# Modelling a minibinder against an alphaproteobacterial glutathione S-transferase

The binder covers a short strand of the target, a glutathione S-transferase from Alphaproteobacteria, together with the helical patches and loops around it. This surface mixes acidic side chains with aromatic and other nonpolar ones. Every structure here is a prediction, and every binding outcome is inferred from those structures without any measurement.

Target sequence: MIYKVLTADQLAEVERGGLMQAPVDIADGYVHFSTSKQVQETLSTWFWDQTGCVLVSVSSNDFGPDLKWEVSRGGDFFPHVYAEVREYHISSIWPLDEFDADGSPLAPEFVLRQPEPTSKPERKA

Starting binder, 67 residues: NEEEDRREFLKLVRPLVKEYLKKGFYVEFEREIDENGKPYYYVRILDKYGRLVALYLVKDGKIYRLR

Computed backbone of the complex, before any changes:
Amino acid sequence: MIYKVLTADQLAEVERGGLMQAPVDIADGYVHFSTSKQVQETLSTWFWDQTGCVLVSVSSNDFGPDLKWEVSRGGDFFPHVYAEVREYHISSIWPLDEFDADGSPLAPEFVLRQPEPTSKPERKA
Amino acid sequence: NEEEDRREFLKLVRPLVKEYLKKGFYVEFEREIDENGKPYYYVRILDKYGRLVALYLVKDGKIYRLR
Repeated sequence: MIYKVLTADQLAEVERGGLMQAPVDIADGYVHFSTSKQVQETLSTWFWDQTGCVLVSVSSNDFGPDLKWEVSRGGDFFPHVYAEVREYHISSIWPLDEFDADGSPLAPEFVLRQPEPTSKPERKA
Repeated sequence: NEEEDRREFLKLVRPLVKEYLKKGFYVEFEREIDENGKPYYYVRILDKYGRLVALYLVKDGKIYRLR
């Protein structure tokens, strides 16, 4: 499973048959996802004080060669999807209604314990 | 095909899912294939602690509450 944070407006767009995408995805030309081990940093970095967000999951296996693991900040591999992502790709939806003391939305603890996809390259052989 | 089947499933369950999401519950889908190759689904409703609060079977265009 790979994970994406959606704002309320982005979820509504997906629900009416639109693409799952954020402005950064449009700018970069692929859909940004996080693994279970990367999601809380994504929330803390980009989504502090944002209410109405949801966490969604999709199967990393649904995209074949359009899923690419690419090095980003911190030197880790992040899952990038070079394809359209739509509502029917969603496996799970979790409202993010709880926040830490710094205002970052909290991912569900059981999501954080999930393994990363086996397709993720090893960091430093 | 699987894409069409997933779309039809989501269209069927969307009102149910939206009501639970409004209340702050978590929603998880599981797709299964029966012995005849026909797809069916579970919809799991979880609370904030990951405890199961409802379970639905979705088969043959119908929604059955199991728990």

At the start, the binder's first helix lays E3, R6, R7 and L10 against target Y88, while its R6, R14 and K18 form salt bridges with target D62, E87 and E15, respectively. In the binder's first strand, V27 and F29 pair backbone to backbone with target I93 and S91. Each step is made on the running best, initially this design, and compared with it.

## Step 1: K48L

K48L makes predicted binding weaker. Lysine in this binder loop only grazes target E98, and leucine does the same. The contacts do not explain the loss, though a positive charge may suit this acidic neighbourhood better than a hydrocarbon. The change is dropped.

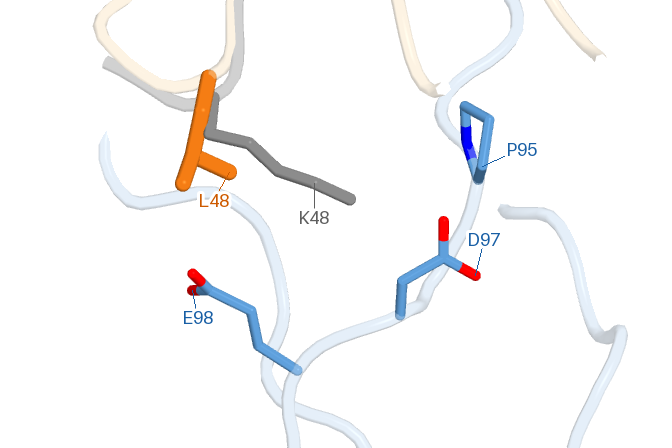
K48L beside target P95, D97 and E98, with the old side chain gray, the new one orange and target residues blue. Only one of the repeated predictions is pictured each time, with dashes for its possible hydrogen bonds; some don't hold up in repeat predictions, and the text doesn't count them.

## Step 2: K18H

K18H is predicted to destabilize the complex. The helix lysine forms a salt bridge with target E15, whereas histidine hydrogen-bonds to that glutamate and rests against it. Histidine is usually uncharged, so the lost charge pairing is a possible cost. Elsewhere, binder F29 gains contact with target I93, and binder E28 loses its hydrogen bond to target W94. The starting design remains the running best.

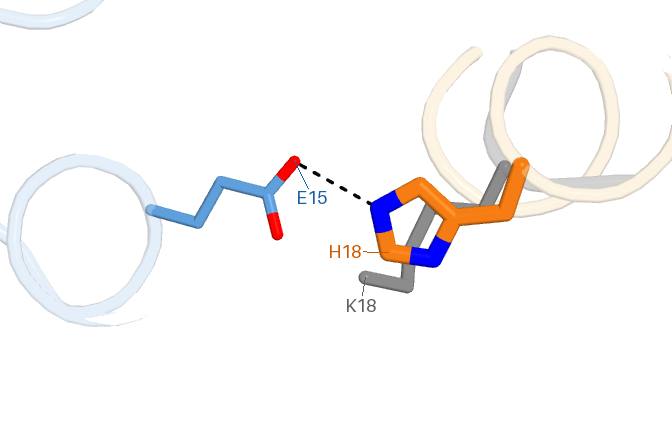
K18H next to target E15.

## Step 3: L10A and K18H

With L10A and K18H together, predicted binding is stronger. Alanine keeps leucine's contacts with target E87 and Y88, while H18 gives up the salt bridge and hardly reaches target E15. Binder R6 and R14 gain hydrogen bonds to the backbones of target Y88 and E15, respectively, and binder E28 loses contact with target S92 and W94.

Since K18H alone fared worse, the comparison points to L10A. A smaller side chain may let the helix settle where its arginines can reach the target backbone. Both changes enter the running best.

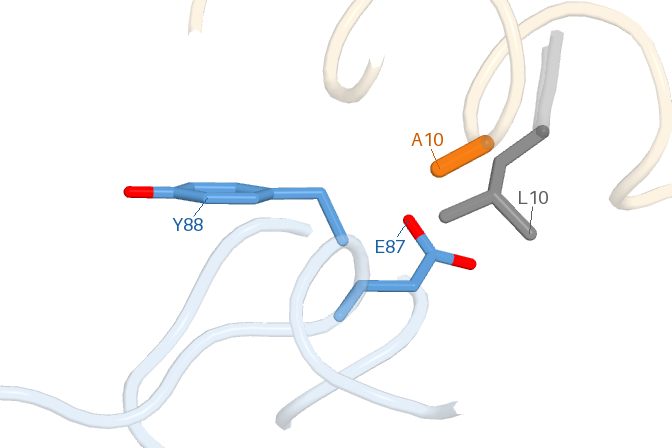
L10A against target E87 and Y88.

## Step 4: F25L

F25L is predicted to stabilize the complex. Both side chains at this loop position only brush target P95, so the benefit is probably indirect. Binder H18 now touches and hydrogen-bonds to target E15, and binder L21 reaches target W94, although binder A10 slips off target Y88. L25 is carried forward.

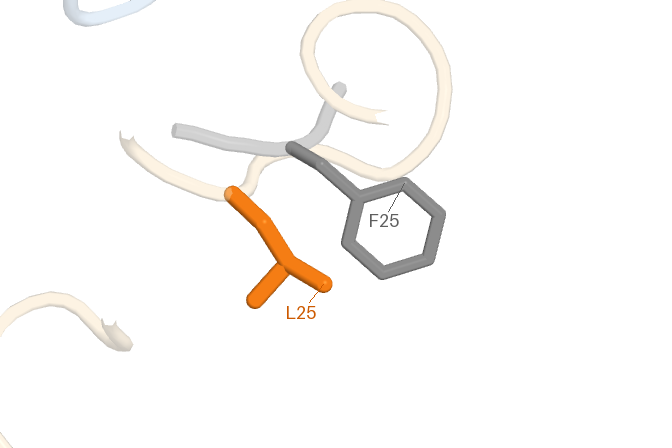
F25L, with no target residue near enough to be drawn.

## Step 5: Y26F

Y26F leaves predicted binding about the same. Either ring at this strand position lies against target W94, P95 and P108, which suggests that the aromatic surface matters more than the hydroxyl. Binder L21 loses contact with target W94 at no evident cost. The running best keeps Y26.

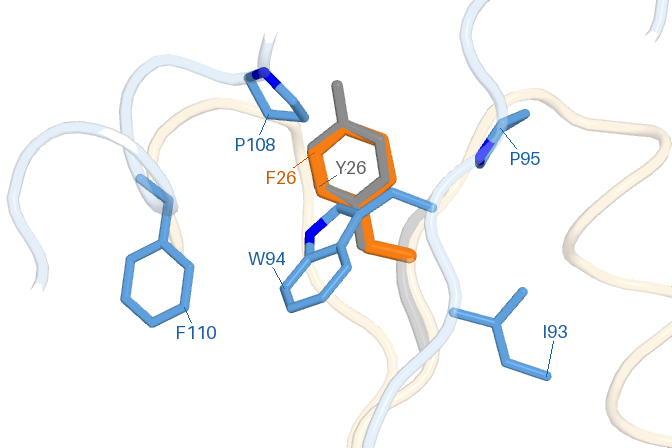
Y26F among target I93, W94, P95, P108 and F110.

## Step 6: V27H

Predicted binding is far weaker with V27H. Valine pairs its backbone with target I93, but the histidine variant cannot be placed reliably on the target. Histidine has the same backbone groups, so the likely problem is its side chain, which is bulkier, more polar and less inclined to form a strand. V27 stays.

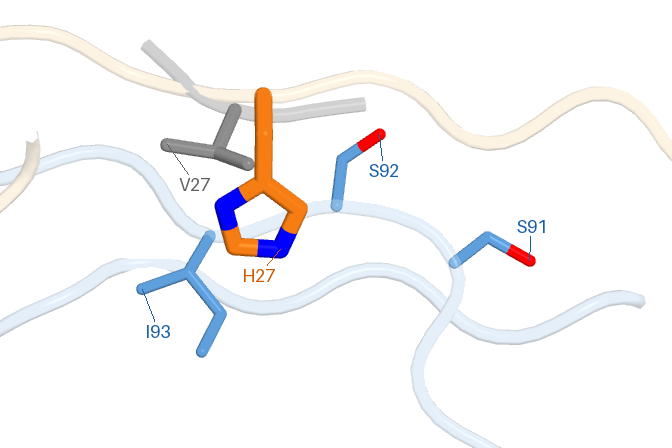
V27H alongside target S91, S92 and I93.

## Step 7: R14H and V17F

R14H with V17F is predicted to destabilize the complex severely, leaving no dependable binding arrangement. Before the changes, binder R14 forms a salt bridge with target E87, leans on target E15 and hydrogen-bonds to the E15 backbone. Its helix neighbour V17 scarcely meets target I93. Histidine lacks arginine's reach and steady charge, and phenylalanine could crowd the interface, but their effects cannot be separated. Neither is kept.

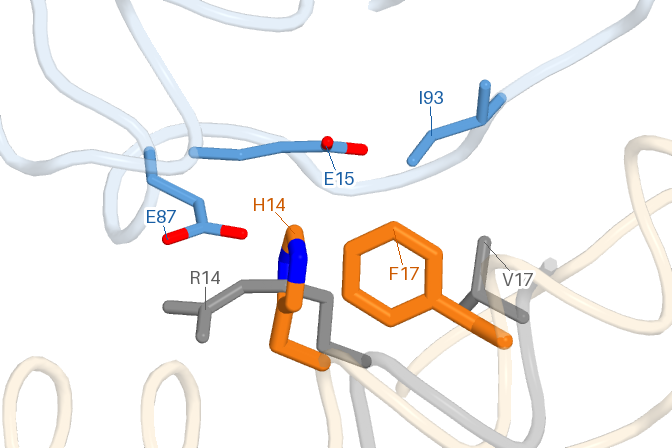
R14H and V17F near target E15, E87 and I93.

## Step 8: R14E and D47G

R14E and D47G together give much weaker predicted binding. Glutamate still touches target E15, but it loses the backbone hydrogen bond and puts a negative charge beside target E87, where arginine made a salt bridge. Binder loop position 47 has no consistent target contact in either form, yet neighbouring K48 switches its salt bridge from target E98 to D97. Charge repulsion is the most direct explanation, though a loosened loop may contribute. The pair is discarded.

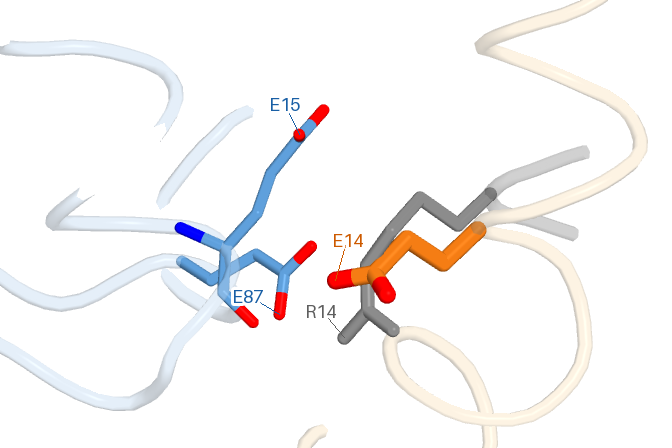
R14E between target E15 and E87.

## Step 9: R14H and E28P

Combining R14H with E28P makes predicted binding far weaker, and no trustworthy complex emerges. The arginine that linked target E15 and E87 is gone again. Proline replaces binder E28, which touched target S92, and could distort the strand between the paired residues V27 and F29. Every replacement of R14 has fared badly, but always alongside another change. The running best stands.

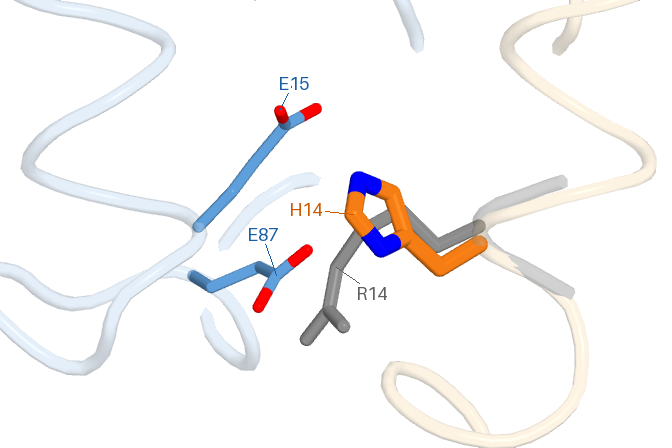
R14H with target E15 and E87.

## Step 10: R7Q

R7Q has essentially no effect on predicted binding. Glutamine keeps this helix position against target Y88 and removes a positive charge near target R86. That apparent repulsion therefore seems to cost little, and the change is not adopted.

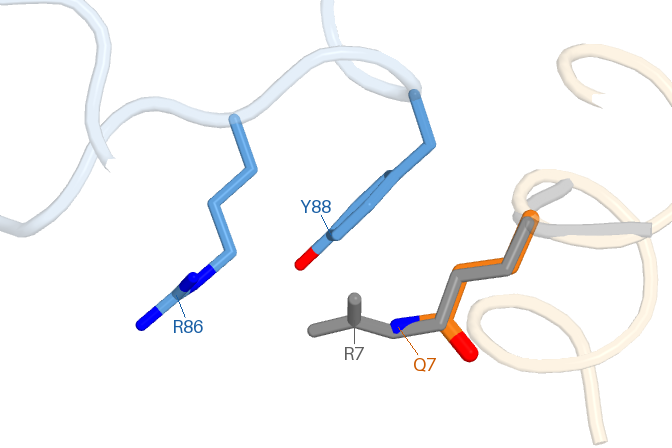
R7Q near target R86 and Y88.

## Step 11: R6Q and G50Y

Predicted binding holds roughly level with R6Q and G50Y. Glutamine still touches target Y88 but loses arginine's hydrogen bond to that residue's backbone and its salt bridge with target D62. In the binder loop, glycine hardly met target F110, whereas tyrosine rests on it and hydrogen-bonds to target W94. The gain and loss may cancel, or both may be small. Neither change is retained.

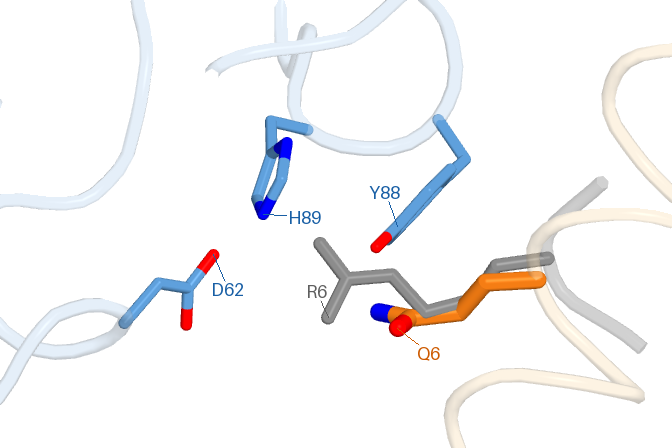
R6Q beside target D62, Y88 and H89.

## Step 12: R6K and L25F

R6K with L25F is predicted to destabilize the complex greatly. Lysine stays on target Y88 but, despite its charge, keeps neither the salt bridge to target D62 nor the backbone hydrogen bond. F25 only skims target P95, as leucine did, and undoes the favourable change of step 4. Binder Y49 also loses a backbone hydrogen bond to target R113. Since step 11 tolerated the same losses at position 6, they may not account for the whole drop. R6 and L25 remain.

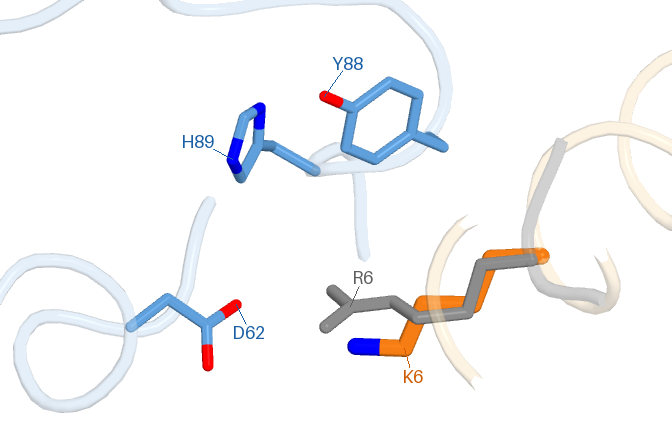
R6K beside target D62, Y88 and H89.

## Step 13: R7M and G50N

R7M and G50N yield stronger predicted binding. Methionine lies on target Y88 without arginine's like charge near target R86, and asparagine makes fuller contact with target F110 than glycine did. Binder E3 regains a hydrogen bond to target Y88 and binder A10 returns to that residue, while binder H18, L21 and E28 lose packing against target E15, W94 and S92, respectively. This step alone cannot divide the credit. Both changes join the running best.

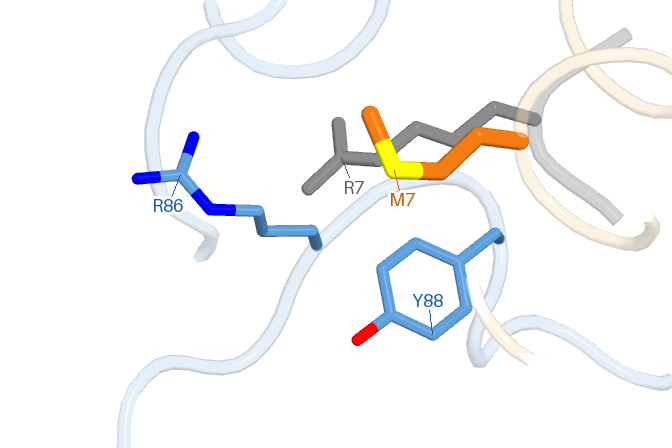
R7M near target R86 and Y88.

## Step 14: F29D and K48A

Predicted binding becomes far weaker with F29D and K48A, and the binder has no reliable placement. Binder F29 had covered target I90 and S91 while pairing with the S91 backbone, and binder K48 had formed a salt bridge with target E98. Aspartate is charged and a poor strand former, and alanine cannot pair with an acid, so either could be responsible. Both are dropped.

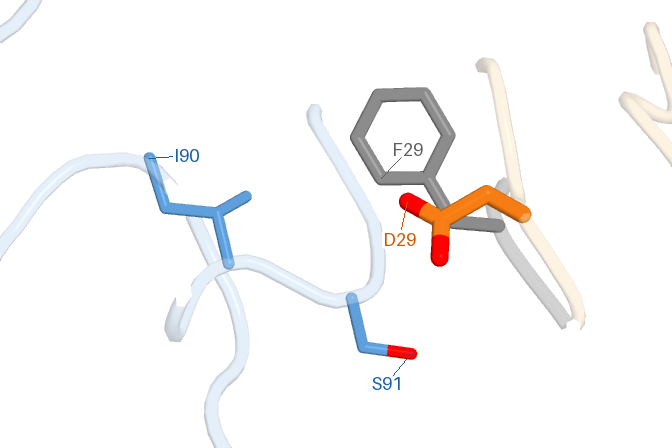
F29D facing target I90 and S91.

## Step 15: V27I and F29Y

V27I with F29Y is predicted to leave the stability of the complex about unchanged. Isoleucine preserves the backbone bond to target I93 and adds packing against it. Tyrosine reproduces phenylalanine's contacts with target I90 and S91. The strand appears to accept close chemical relatives, but the running best keeps V27 and F29.

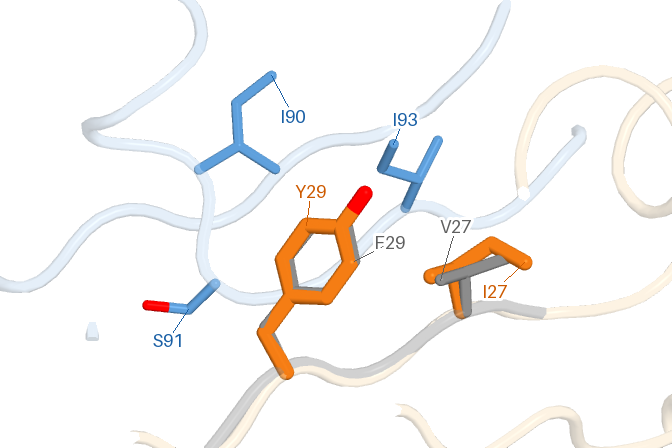
V27I and F29Y along target I90, S91 and I93.

## Step 16: M7R

Restoring arginine through M7R makes little difference to predicted binding. Like methionine, it rests on target Y88, though it brings back the positive charge near target R86. Together with step 10, this suggests that position 7 is permissive and that G50N supplies more of the gain in step 13. M7 stays.

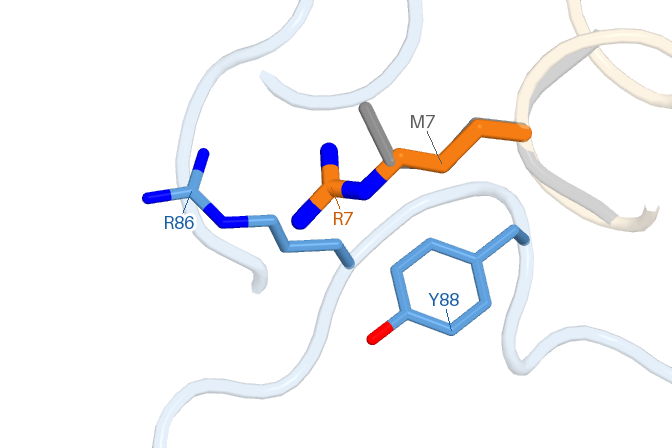
M7R near target R86 and Y88.

## The best design and what the target wants

The best design comes from step 13 and carries R7M, L10A, K18H, F25L and G50N. Its predicted binding is far stronger than that of the starting design, and its interface is modelled with confidence.

Final binder: NEEEDRMEFAKLVRPLVHEYLKKGLYVEFEREIDENGKPYYYVRILDKYNRLVALYLVKDGKIYRLR

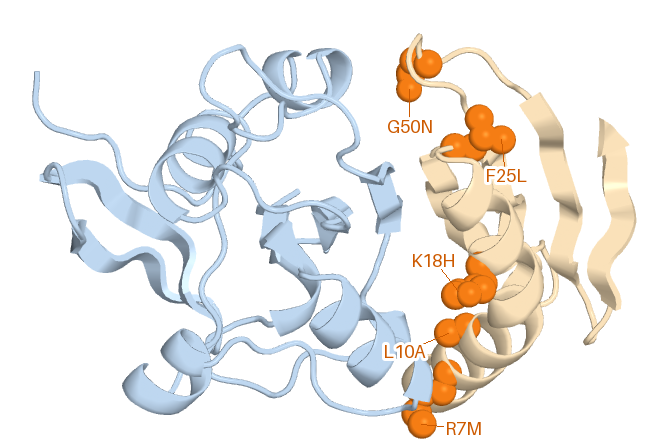
The whole final complex, with the target pale blue, the binder pale orange and side chains that differ from the start as orange spheres.

The predictions favour a binder strand paired with target S91 and I93, with a branched nonpolar residue at position 27 and an aromatic one at 29. Another aromatic ring at 26 covers target W94, P95 and P108, with L21 nearby on target I93 and P95. On the binder helix, they favour a small residue at 10 against target E87 and Y88, arginine at 14 reaching target E15 and E87, and, less clearly, arginine at 6 for target D62. Position 7 accepts arginine, glutamine or methionine on target Y88. In the binder loops, the preferences are leucine at 25, lysine at 48 near target E98, and probably asparagine at 50 against target F110.

The changes to avoid on their own are histidine at 27, leucine at 48 and, in the starting design, histidine at 18. Replacing R14, or putting proline at 28 or aspartate at 29, also accompanies much weaker predicted binding, although each was tried only as part of a pair.